Side-chain replacements in a nanobody designed against RsiV

The target is RsiV, an anti-sigma-V factor from Bacillales, and the sequence used here may cover just one domain of it. The nanobody's site is made mostly of loops, with some helix and strand alongside, and offers a mixture of aromatic rings, accessible backbone and charged side chains.

Target sequence: MKVSFPLPVQTIRFQAEGVRVYAPAVSGLTDSNVQNKINQTIEMQTKTLMNEQGYPKQASNLEMTGSYEIKTNQRAVLSLCLRNYAYIQGHAHGLTIIRSLTANTATGRFYLLHELFKPGSEYVTKISELIRIQIKERELPLLEPFAGIWPDQEFYISDKALVIYFQAYEITPYYVGLPMFPIPVYTLHNLIEEKSPLGAMLAE

Starting nanobody: DVQLVESGGGLVQPGGSLRLSCAASESIYIRYMMAWYRQGPGEQRELVAVIYGGDITDYADSVKGRFTISRDNAKNMVYLLMSNLRPEDTAVYYCNRLFRGPWGQGTQVTVSS

Residues are numbered sequentially along each chain, without an antibody numbering scheme. All structures are modeled, and every effect on binding is a computed estimate that has not been tested by experiment.

In the starting model, the binder's CDR1 lies along the target loop from A147 to P151 and reaches across to E170 and I171. CDR2 meets target Y169, CDR3 approaches target E52, R99 and E154, and part of the framework touches target N51, P56 and K57. Each mutant is built on the running best, initially this starting design, and compared with it.

The first replacement is Y32→I in CDR1. The tyrosine hydrogen-bonds to the backbone of target A147 and G148 and rests against A147, E170 and I171. The predicted verdict is strongly detrimental, so the starting design stays. The mutant has no reliable placement on the target, which leaves no new contacts to read. Isoleucine has neither the reach nor the hydroxyl of tyrosine, and presumably cannot bridge the two target loops.

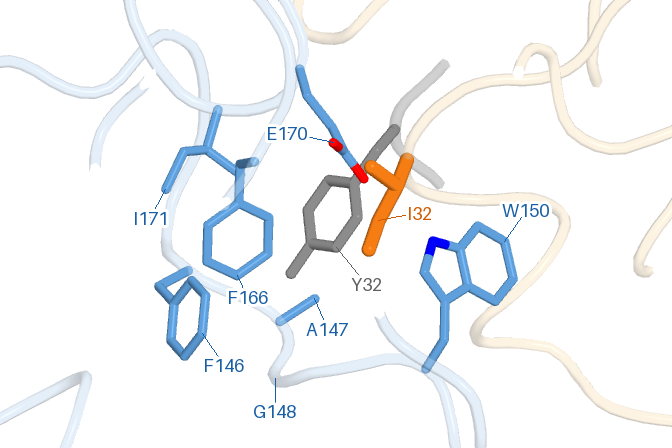
Y32→I near target A147, G148, E170 and I171, with the old side chain gray, the new one orange and target residues blue, as in all the close-ups. Throughout, dashed lines are the polar contacts of just the one model drawn; only those that persist from model to model count as bonds in the text.

G53→S adds a side chain in CDR2, where the glycine makes a backbone-to-backbone hydrogen bond with target Y169. Modeled against the target, this is an improvement on the running best, and S53 is carried forward. The serine touches target L143 and E144 and hydrogen-bonds to the backbone of E170. Elsewhere CDR1 gains contacts with target I149, W150 and P151, while framework contacts with W150 and K57 drop away. A small polar side chain seems to fill space that glycine leaves unused.

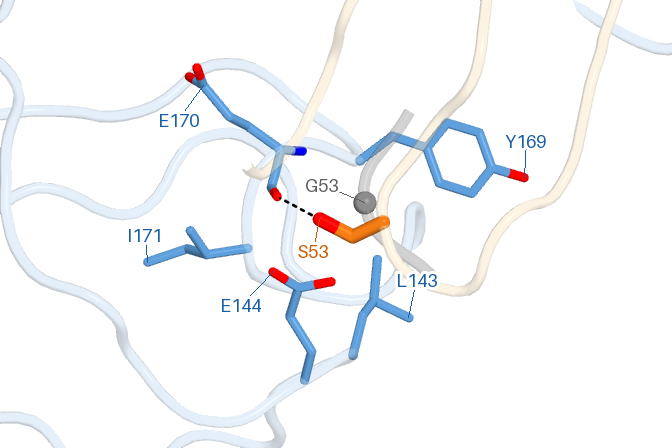
G53→S beside target L143, E144, Y169 and E170.

Y29→W enlarges a CDR1 ring that lies against target W150 and P151. Predicted affinity is compromised, and Y29 stays. Tryptophan touches the same two residues, but binder I28 loses its backbone hydrogen bond to W150, even as the framework regains target K57. The larger ring may nudge CDR1 out of position without finding a new partner.

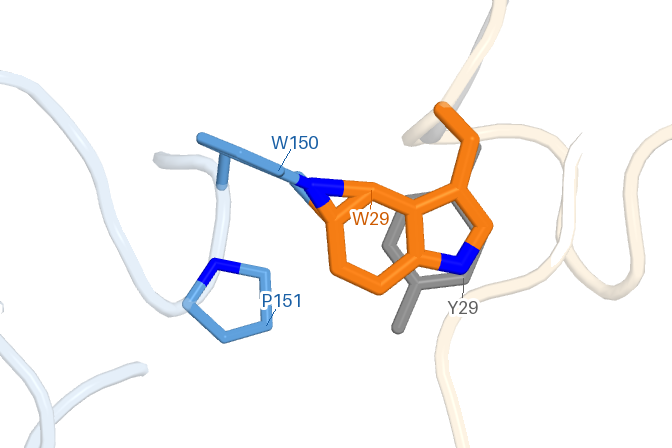
Y29→W with target W150 and P151.

The next mutant combines M33→L in CDR1 with F99→Q in CDR3. The methionine contacts target Q167, Y169 and E170, while the phenylalanine lies on target L95 and I97 and bonds through its backbone to target R99. The computed verdict is beneficial, and both replacements are kept. Leucine retains Q167 and E170. Glutamine faces the target helix, touching T48 and hydrogen-bonding to N51 and E52, and binder Y37 also gains a bond to E52. An amide, able both to donate and to accept hydrogen bonds, plausibly suits this polar patch, but the gain cannot be assigned to either replacement alone.

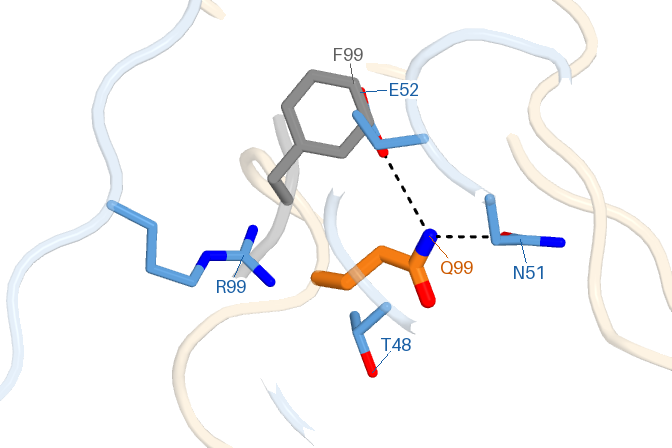
F99→Q near target T48, N51, E52 and R99, with the old binder laid onto the new pose.

I28→G removes a CDR1 side chain that contacts target A147, I149 and W150. The prediction is an improvement on the running best, so G28 joins the design. Glycine only grazes W150, and binder Y29 loses target P151, but binder R31 gains a hydrogen bond to the backbone of target A147. The contacts alone do not clearly explain the gain. Perhaps glycine's backbone freedom lets the loop settle more comfortably.

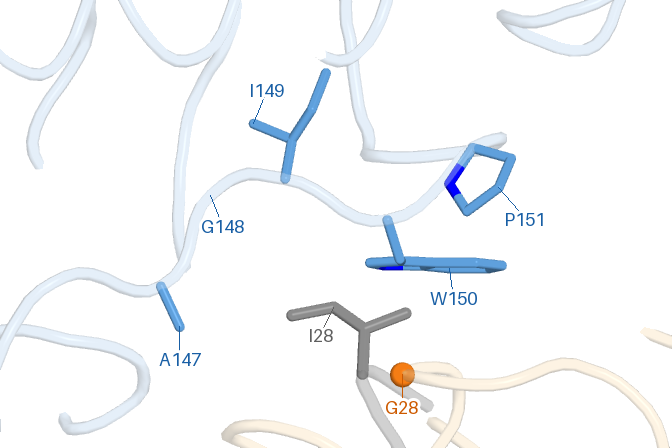
I28→G along the target loop from A147 to P151.

Y29→V and L98→N come together. The tyrosine rests on target W150, and the CDR3 leucine touches target Q167 while its backbone bonds to target R99. Expected affinity is severely compromised, and neither is kept. Valine makes no lasting contact. Asparagine keeps the backbone bond and adds hydrogen bonds to target R99 and E154, but binder Q99 loses its hold on target T48 and N51. The new polar bonds apparently fail to repay the lost contacts, though either replacement could be responsible.

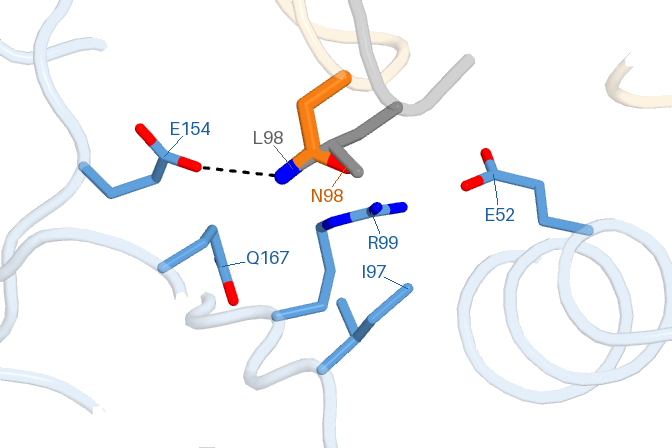
L98→N among target R99, E154 and Q167.

Y32→L puts leucine in place of a tyrosine that now sits among target F146, F166, E170 and I171, still bonded to the backbone of A147 and G148. The modeled effect is strongly detrimental, and Y32 remains. No dependable binding arrangement emerges. Leucine is hydrophobic like several of those neighbors, so the result suggests that hydrophobicity alone is insufficient here.

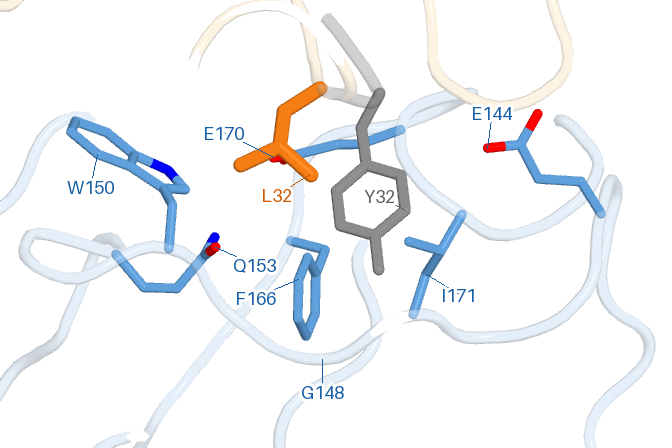
Y32→L near target G148, F166, E170 and I171, with the mutant laid onto the earlier design's pose.

S53→Y is paired with R100→D in CDR3. The serine fits against target L143 and E144 and bonds to the backbone of Y169 and E170, while the arginine sits close to a like charge, target R99. This mutant is predicted to be a large regression from the running best and is set aside. Its position on the target is too uncertain to interpret. Reversing the charge might ease repulsion from R99, but target E154 is also in the area, and tyrosine may be too bulky for the serine's niche. The two effects cannot be separated.

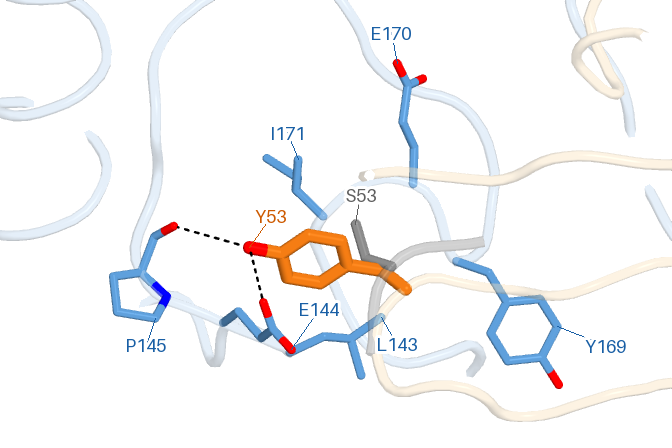
S53→Y beside target L143, E144, Y169 and E170.

Q99→E changes the binder amide that touches target T48 and hydrogen-bonds to N51 and E52. Computed affinity falls sharply, so Q99 stays. The glutamate puts a negative charge beside target E52, and other contacts go too, including the salt bridge from binder R97 to target E154. Since the shape hardly changes, repulsion and the loss of a hydrogen-bond donor are the likely causes.

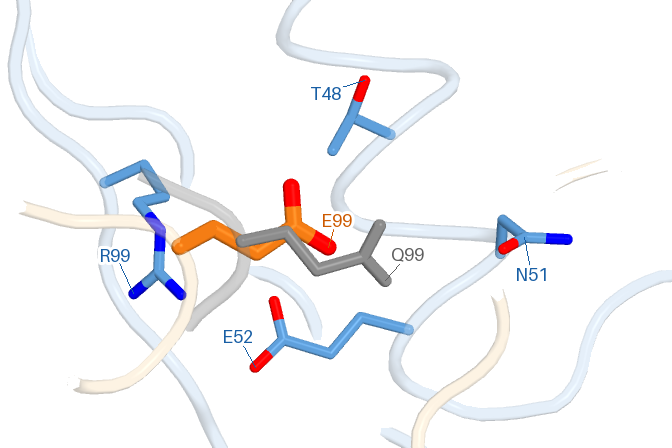
Q99→E with target T48, N51, E52 and R99.

Another mutant joins Y52→L in CDR2 with Q99→D. The tyrosine lies against target Y169, and the glutamine holds target T48, N51 and E52. The predicted verdict is heavily detrimental, and both are discarded. The model gives no trustworthy complex. Aspartate could meet the same repulsion as glutamate, and leucine gives up a contact between two aromatic residues, but the share of each is unknown.

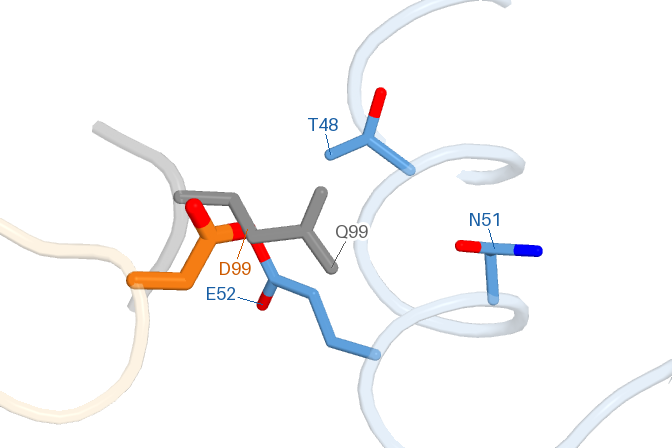
Q99→D beside target T48, N51 and E52.

Y32→H comes with L98→I. The tyrosine links the target backbone at A147 and G148 with the surface formed by F146, F166, E170 and I171, and the leucine contacts target Q167 and R99. In the prediction the pair falls far behind the running best, which stands. No convincing placement is found. Histidine is aromatic and polar but probably too short to reproduce the hydroxyl's bonds, and isoleucine's branching next to the backbone may separately disturb CDR3.

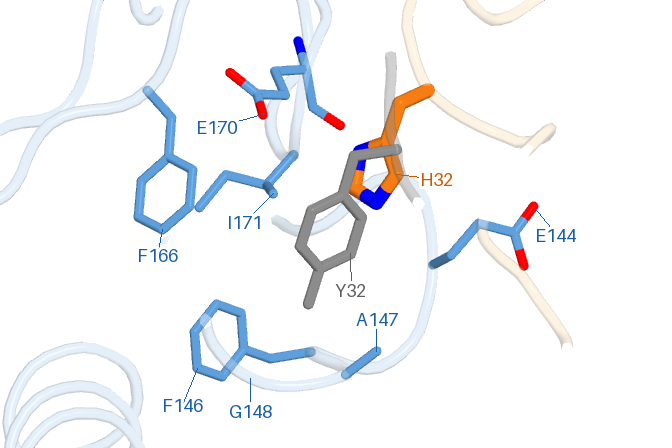
Y32→H among target F146, A147, G148, F166 and I171.

Y32→F removes only the hydroxyl from the tyrosine that bonds to target A147 and G148, leaving the ring. Modeled affinity is badly compromised, and tyrosine is retained. Even this small change leaves the binder without a well-defined position. Taken with the isoleucine, leucine and histidine mutants, it suggests that the site needs a hydroxyl held at the end of a full ring, within reach of the target backbone.

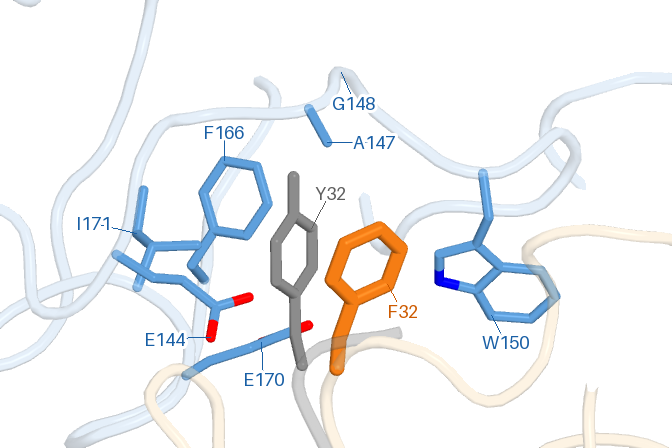
Y32→F near target A147, G148, F166 and I171, with the mutant laid onto the earlier design's pose.

R97→N replaces a CDR3 arginine that leans on target W150 and forms salt bridges with E154 and E170. The computed effect is detrimental, so R97 stays. Asparagine finds no consistent partner, probably because it is both short and neutral. Binder R100 picks up a salt bridge to target E170, which may cushion the loss.

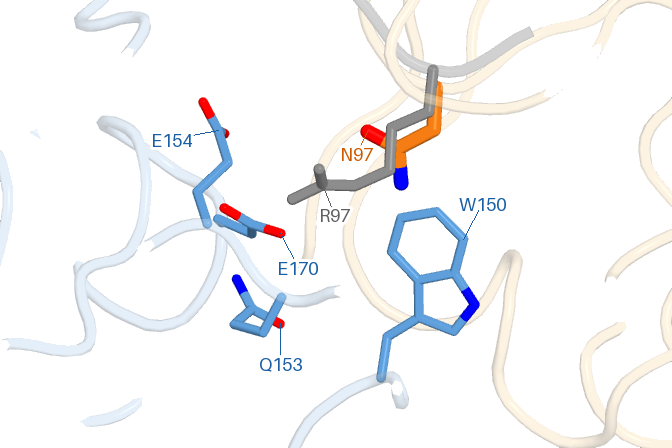
R97→N with target W150, E154 and E170.

L33→R introduces a positive charge where the CDR1 leucine rests against target Q167 and E170. The model predicts a large step back from the running best, and leucine is kept. The complex is too uncertain to show any new contacts. Although an acidic partner is close, arginine may be too long for the space, or may compete with binder R97, which already pairs with target E170.

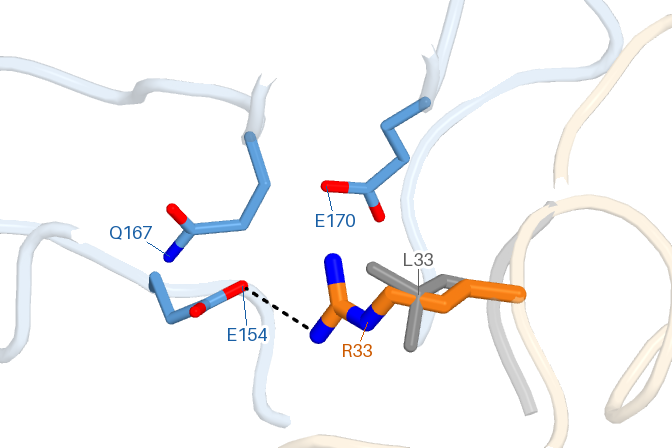
L33→R near target E154, Q167 and E170.

S53→D puts a carboxylate where the serine touches target L143 and E144 and bonds to the backbone of Y169 and E170. Predicted affinity is much reduced, and S53 stays. Aspartate makes no stable contact, and the binder shifts on the target. Binder R31 gains a salt bridge to target E144, but both R31 and Y32 lose their bonds to the backbone of target A147. A negative charge near E144 and E170 is probably repelled, drawing the binder out of register.

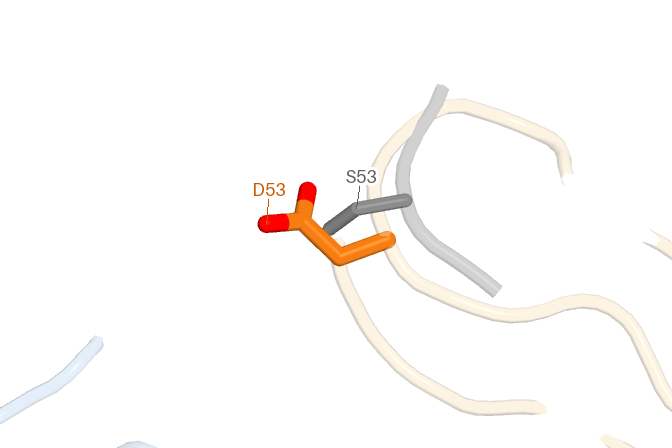
S53→D, with the old binder laid onto the new pose.

The best design overall carries I28→G, M33→L, G53→S and F99→Q. It is predicted to bind far better than the starting nanobody, and its interface is modeled with confidence.

Final nanobody: DVQLVESGGGLVQPGGSLRLSCAASESGYIRYLMAWYRQGPGEQRELVAVIYSGDITDYADSVKGRFTISRDNAKNMVYLLMSNLRPEDTAVYYCNRLQRGPWGQGTQVTVSS

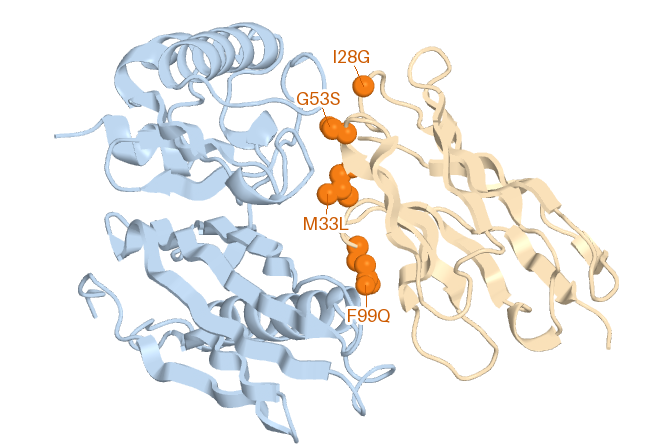
The whole final complex, with the target pale blue, the binder pale orange and the side chains that differ from the start shown as orange spheres.

What the predictions favor most clearly is tyrosine at binder position 32, with its ring among target F146, F166, E170 and I171 and its hydroxyl able to reach the backbone of A147 and G148. They also favor a small, neutral, polar residue such as serine at 53, and arginine at 97 to span target E154 and E170. Leucine at 33 and glutamine at 99 are favored as a pair, with the amide bonding to target N51 and E52. In CDR1, glycine does better than isoleucine at 28, and tyrosine better than tryptophan at 29. Binder Y52 and L98 seem worth keeping, though each was changed only alongside another residue.

The predictions argue against acidic side chains at binder positions 53 and 99, where target glutamates are close, against arginine at 33, and, less certainly, against bulk at 53. Even phenylalanine is disfavored at 32. Overall, this target appears to want neutral hydrogen-bonding groups of the right length along its loops and helix, with positive charge placed where it has room to reach the glutamates.